A binder for this site on the NadR/Ttd14 AAA domain-containing protein from Herpetosiphon faces a mixed chemical problem: exposed aromatic and aliphatic side chains lie among arginines and loops with open backbone groups. It must cover the greasy patches without stranding the polar ones. All structures and binding outcomes here come from computational prediction, and none was measured.

Target sequence: MSDQAETVVIVGPCAAGKTTLRQGLETHGIQARVIAQEHSGIRGLWRKHQANYVIYLDVDLPAVHERGRPTFPAWLHNQQQQRLQEARAAADIYLDTTKHSINDVLRRVLSVISN

Starting binder, a 68-residue minibinder: SNEYAIDAFIQEIYDKNLQKIIDEYNRKEKEASKKERAKLVKKFQKVDDKLNKYMSILEIILELLAEQ

Two binder helices form the interface. Helix 1 runs from the target's Arg22 and Arg33 past His39 to the loop around Pro73. Helix 2 returns across the target's Trp75, Gln79 and Arg83 to the loop from His39 to Ile42. Mutations are always in the binder, and the starting design is the first running best.

## Round 1: positions 22 and 52

Ile22→Val with Asn52→Ser leaves predicted binding about the same. The shorter Val22 keeps the target's Pro73 but no longer reaches Phe72 or Leu76. Ser52 trades asparagine's contacts, including a hydrogen bond to the target's Ser40 backbone, for hydrogen bonds to the backbone of His39 and Gly41. Gains and losses may cancel, and neither mutation is kept.

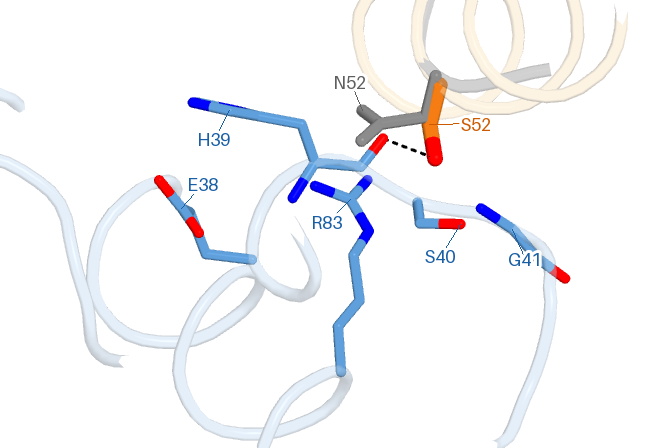
Asn52→Ser beside target His39, Ser40 and Gly41, with the old side chain gray, the new one orange and the target's residues blue. Each close-up shows one of several predicted models, with close polar atoms joined by dashes; a bond that most other predictions lack is treated as absent in the text.

## Round 2: positions 4 and 56

With Tyr4→Ile and Ser56→Asp, the design outperforms the running best in silico. Ile4 still lies against the target's Arg22, though without tyrosine's hydrogen bond. Asp56 preserves serine's hydrogen bonds to the target's Ser40 and Gly41 backbone and fits more closely against Ser40. Binder Gln45 and Asp49 also gain hydrogen bonds to the target's Gln79. The credit cannot be divided, and both mutations enter the running best.

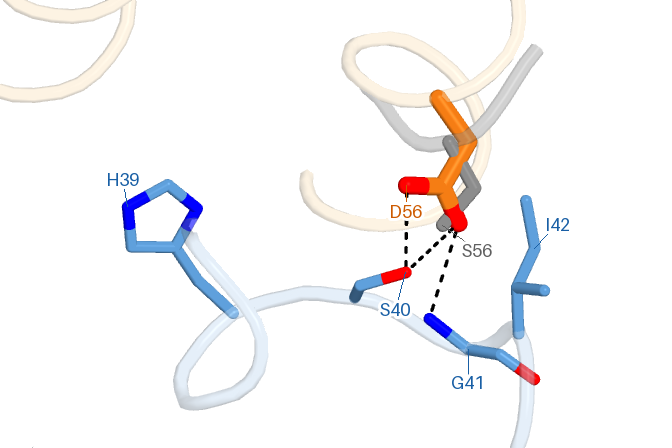
Ser56→Asp at the target loop from His39 to Ile42.

## Round 3: positions 25 and 26

Tyr25→Leu and Asn26→Ser give a far poorer predicted binder, which the model cannot place reliably on the target. In the running best, Tyr25 covers the target's Pro73 and Trp75 while Asn26 hydrogen-bonds to the Thr71 backbone. Losing a broad ring and shortening its polar neighbour plausibly loosens this end of helix 1. The pair is dropped.

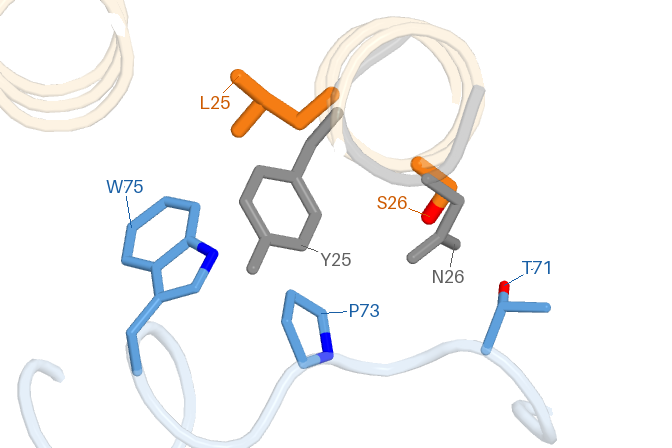
Tyr25→Leu and Asn26→Ser with target Thr71, Pro73 and Trp75.

## Round 4: positions 45 and 56

The variant carrying Gln45→Ile and Asp56→Gln is predicted to bind much more weakly. Ile45 retains the target's Trp75 but gives up the hydrogen bonds to Gln79, as does binder Asp48. Gln56 rests against the target's Ile42 and Leu45, no longer bonded to Ser40 or Gly41. Either polar loss could explain the result, and the running best stands.

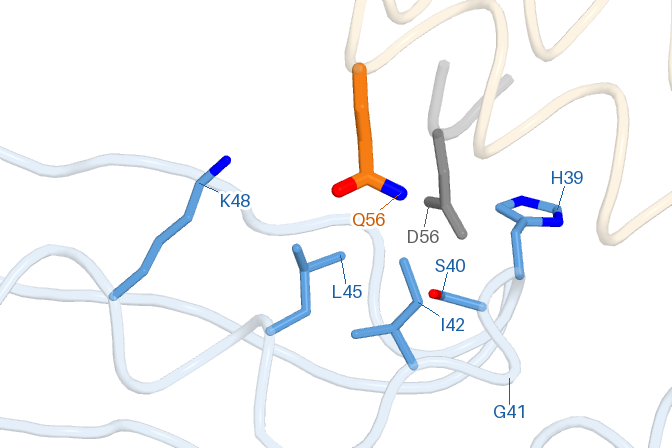
Asp56→Gln among target Ser40, Gly41, Ile42 and Leu45.

## Round 5: positions 4 and 44

Ile4→Phe plus Phe44→His underperforms by a wide margin in silico. Phe4 only grazes the target's Arg22 and Glu26. His44 still meets the target's Trp75, but with a smaller, more polar ring, and binder Asp48 loses touch with that tryptophan. Poorer nonpolar contact at either site may be responsible. Both are discarded.

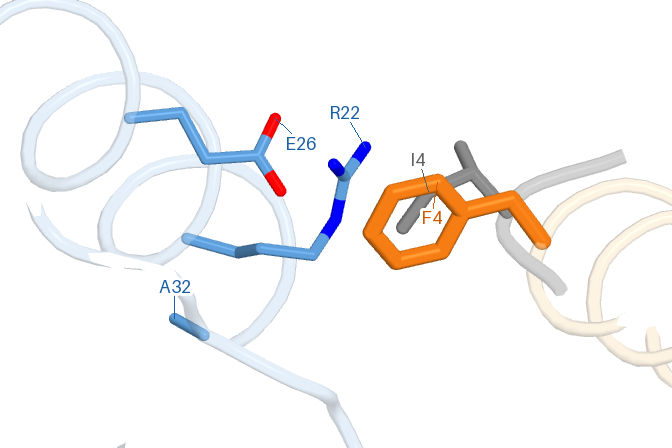
Ile4→Phe near target Arg22, Glu26 and Ala32.

## Round 6: positions 7 and 56

After Asp7→Asn and Asp56→Glu, the design is predicted to bind worse. Neutral Asn7 forfeits the salt bridge to the target's Arg33, and binder Glu3 and Ile4 slip off their arginine partners. Glu56 keeps the charge but contacts only the target's Ile42, suggesting that an extra methylene overshoots the loop's hydrogen-bonding groups. Both aspartates stay.

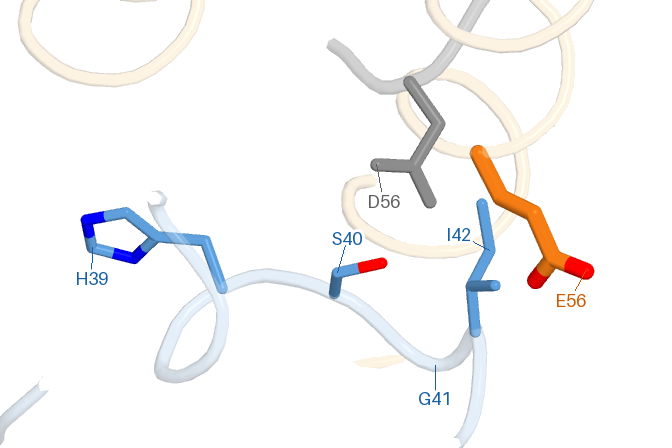
Asp56→Glu alongside target Ser40, Gly41 and Ile42.

## Round 7: positions 3 and 18

Glu3→Tyr together with Leu18→His makes a poorer predicted binder. Tyr3 leans on the target's Arg33 but cannot replace glutamate's salt bridge. His18 adds the target's Phe72 to the existing Leu76 contact, yet puts a polar ring on a greasy surface. The salt bridge from binder Asp15 to the target's Arg69 also disappears. Neither change carries forward.

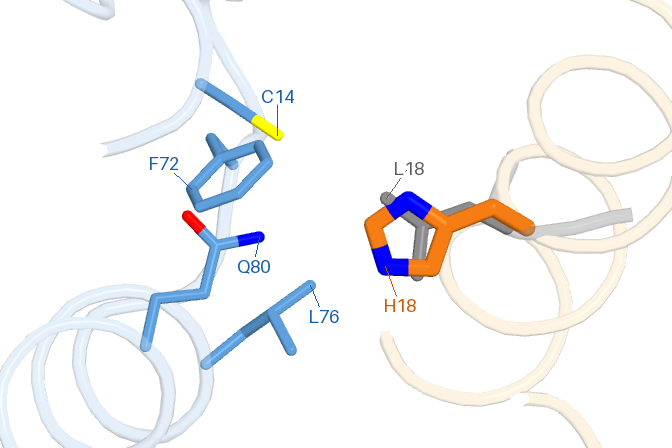
Leu18→His facing target Phe72 and Leu76.

## Round 8: positions 14 and 52

Tyr14→Val and Asn52→Val yield a design predicted to bind more tightly. The partners are unchanged: the target's His39 for position 14, and His39 and Ser40 for position 52. Elsewhere, binder Glu59 gains the target's Leu45, while Gln45 loses its hydrogen bonds to Gln79. These contacts do not clearly explain the gain, though compact nonpolar groups may seat better around His39. Both valines join the running best.

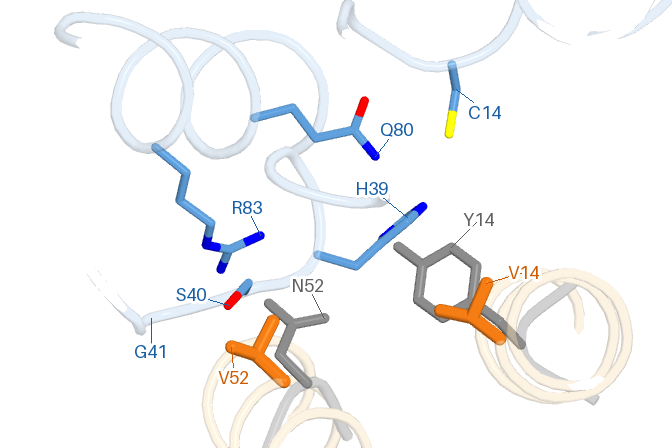
Asn52→Val and Tyr14→Val around target His39, Ser40 and Arg83.

## Round 9: positions 3 and 52

The combination of Glu3→Asn and Val52→Trp is predicted to bind far worse. Asn3 touches the target's Arg33 without a salt bridge, and Trp52 keeps His39 but loses Ser40. Binder Asp48 and Glu59 also leave the target's Leu76 and Leu45, respectively, as might happen if the bulky indole displaced helix 2. The running best is unchanged.

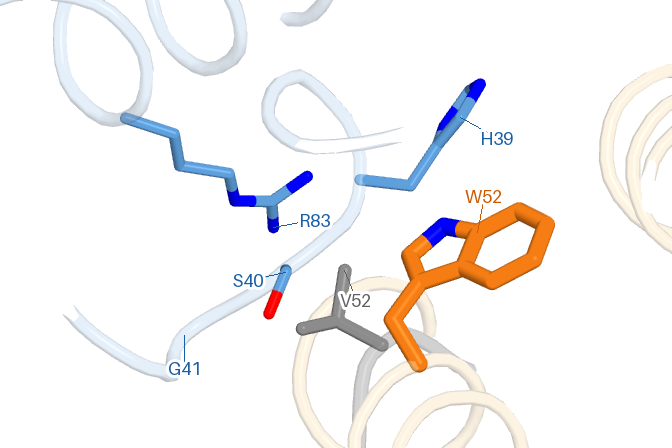
Val52→Trp next to target His39, Ser40 and Gly41.

## Round 10: positions 25 and 56

Tyr25→Phe with Asp56→Ser performs about as well as the running best in silico. Phe25 covers the target's Pro73 and Trp75 just as tyrosine does, so the hydroxyl appears dispensable. Ser56 loses the target's Ser40 but holds the hydrogen bond to the Gly41 backbone, suggesting that short polar reach matters more here than charge. The pair is not adopted.

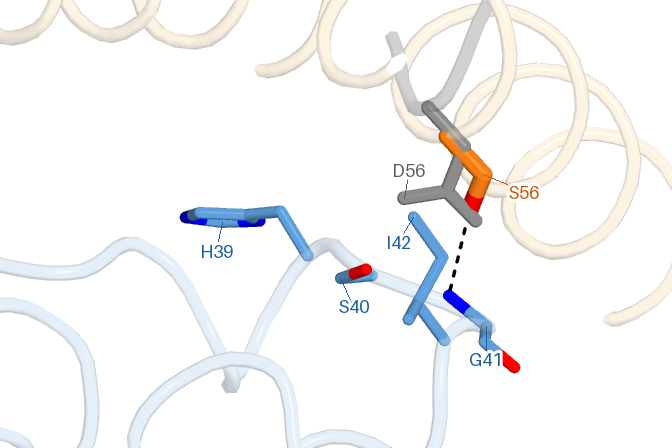
Asp56→Ser against target Ser40, Gly41 and Ile42.

## Round 11: positions 41 and 63

Predicted binding is essentially unchanged by Val41→Ile and Glu63→Tyr. Ile41 meets the target's Trp75 as valine does. Glu63 has no lasting partner in the running best, whereas Tyr63 hydrogen-bonds to the target's Arg33 and touches His49. These added contacts at the rim bring no evident benefit, and neither mutation is retained.

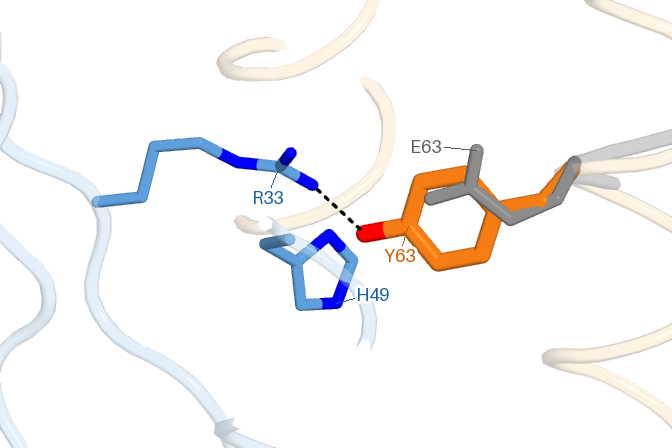
Glu63→Tyr with target Arg33 and His49.

## Round 12: positions 11 and 56

Gln11→Ser and Asp56→Gln produce a much poorer predicted binder. Gln11 only brushes the target's Ala36 and His39, and Ser11 makes no persistent contact. The clearer loss is at Gln56, which keeps the target's Ile42 but not the hydrogen bonds to Ser40 and Gly41. The echo of rounds 4 and 6 points to side-chain length, although position 56 never changes alone. Both are set aside.

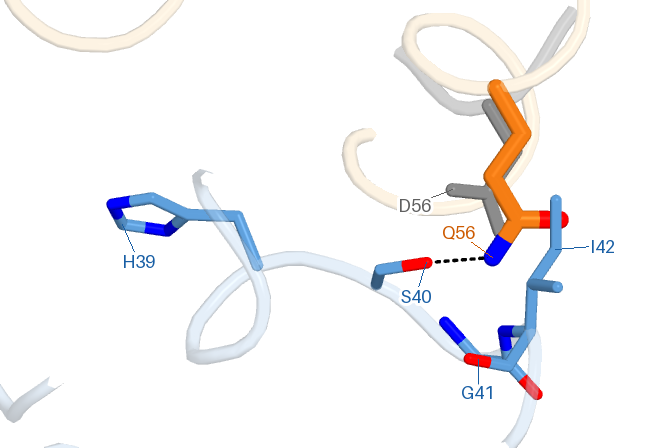
Asp56→Gln beside the target loop from His39 to Ile42.

## Round 13: positions 52 and 63

With Val52→Phe and Glu63→Ala, the design is predicted to bind far more weakly. Position 63 has no stable target contact before or after, which makes Phe52 the likelier cause. Like tryptophan, it keeps the target's His39 and loses Ser40, while binder Asp48 again parts from the target's Leu76. The space seems too tight for a large ring, and the running best stands.

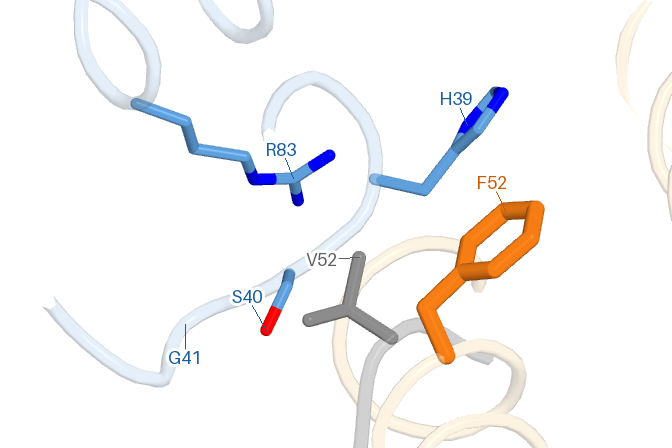
Val52→Phe near target His39, Ser40 and Arg83.

## Round 14: positions 18 and 22

Leu18→Tyr plus Ile22→His underperforms heavily in silico. Tyr18 reaches the target's His39 as well as Leu76, while His22 keeps Phe72 and Pro73 but loses Leu76. Binder Asp48 and Glu59 lose their leucine contacts too. Rigid rings with polar groups probably fit this hydrophobic patch less well than aliphatic chains do. The variant is dropped.

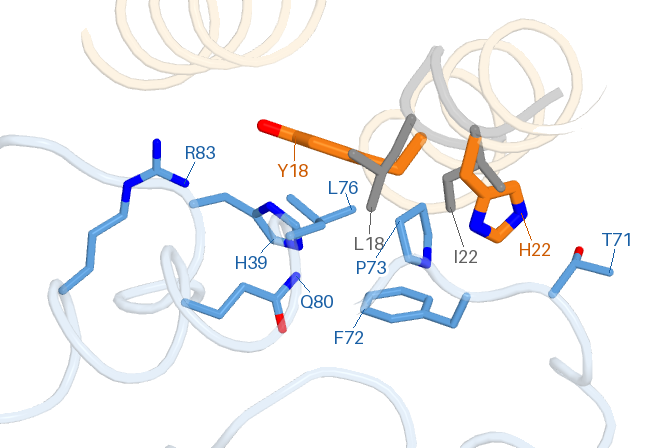
Ile22→His and Leu18→Tyr with target His39, Phe72, Pro73 and Leu76.

## Round 15: positions 11 and 14

The design with Gln11→His and Val14→Ser is predicted to bind much worse, and its position on the target is too uncertain to read new contacts. Serine removes the nonpolar surface that Val14 offers the target's His39, and histidine may crowd an area that Gln11 only skims. Both explanations are tentative, and neither mutation is kept.

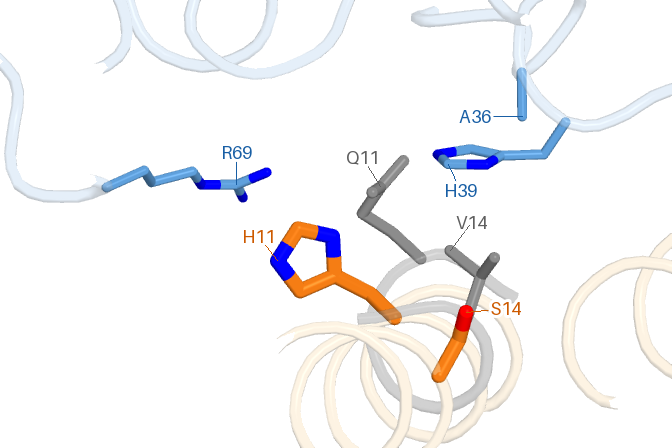
Gln11→His and Val14→Ser near target Ala36, His39 and Arg69, with the variant overlaid on the earlier design's pose.

## Round 16: positions 3 and 25

Glu3→Tyr and Tyr25→Met result in a far poorer predicted binder. Tyr3 again lacks the salt bridge to the target's Arg33. Met25 touches the target's Trp75 but not Pro73, suggesting that a flexible chain cannot stand in for a flat ring. New contacts from binder Ile4, Ile22 and Leu51 evidently do not compensate, and the pair is discarded.

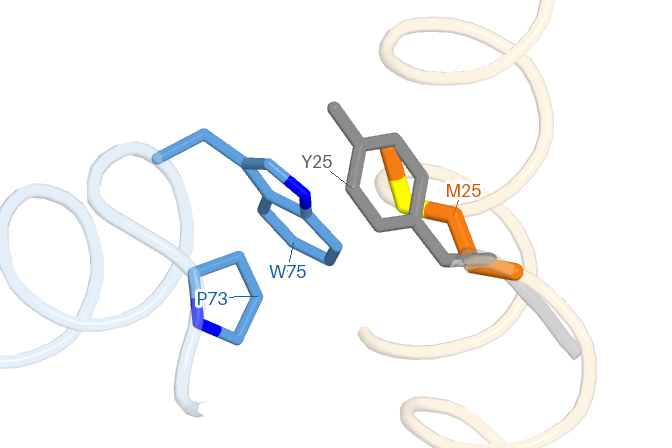
Tyr25→Met beside target Pro73 and Trp75.

## The final design

The overall best is the round 8 design, carrying Tyr4→Ile, Tyr14→Val, Asn52→Val and Ser56→Asp. It is predicted to bind far better than the start, with a confidently modelled interface.

Final sequence: SNEIAIDAFIQEIVDKNLQKIIDEYNRKEKEASKKERAKLVKKFQKVDDKLVKYMDILEIILELLAEQ

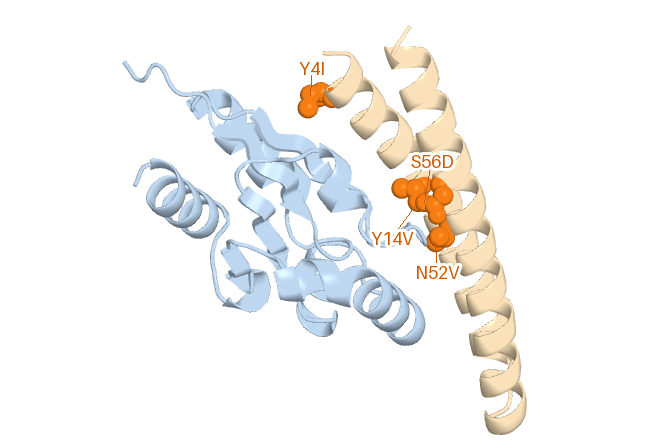
The whole final complex, with the target pale blue, the binder pale orange and side chains that differ from the start as orange spheres.

## What this target wants

Because every round changes two positions, these preferences are inferences. Over the target's Phe72, Pro73, Trp75 and Leu76, the predictions favor a nonpolar cover: aliphatic residues at binder positions 18, 22 and 41, tyrosine or phenylalanine at 25, and phenylalanine at 44. Around the target's His39 they favor valine at binder positions 14 and 52, and a short polar residue at 56, aspartate or serine, that can hydrogen-bond to the Gly41 backbone.

The best design also meets the target's arginines with acids: Glu3 and Asp7 for Arg33, Asp15 for Arg69, and Asp48 and Asp49 for Arg83. Binder Ile4 lies against the target's Arg22, and Asn26 hydrogen-bonds to its Thr71.

The predictions argue against large aromatics at binder position 52, glutamine or glutamate at 56, leucine or methionine at 25, polar rings at 18 and 22, and removing the charge at 3 or 7.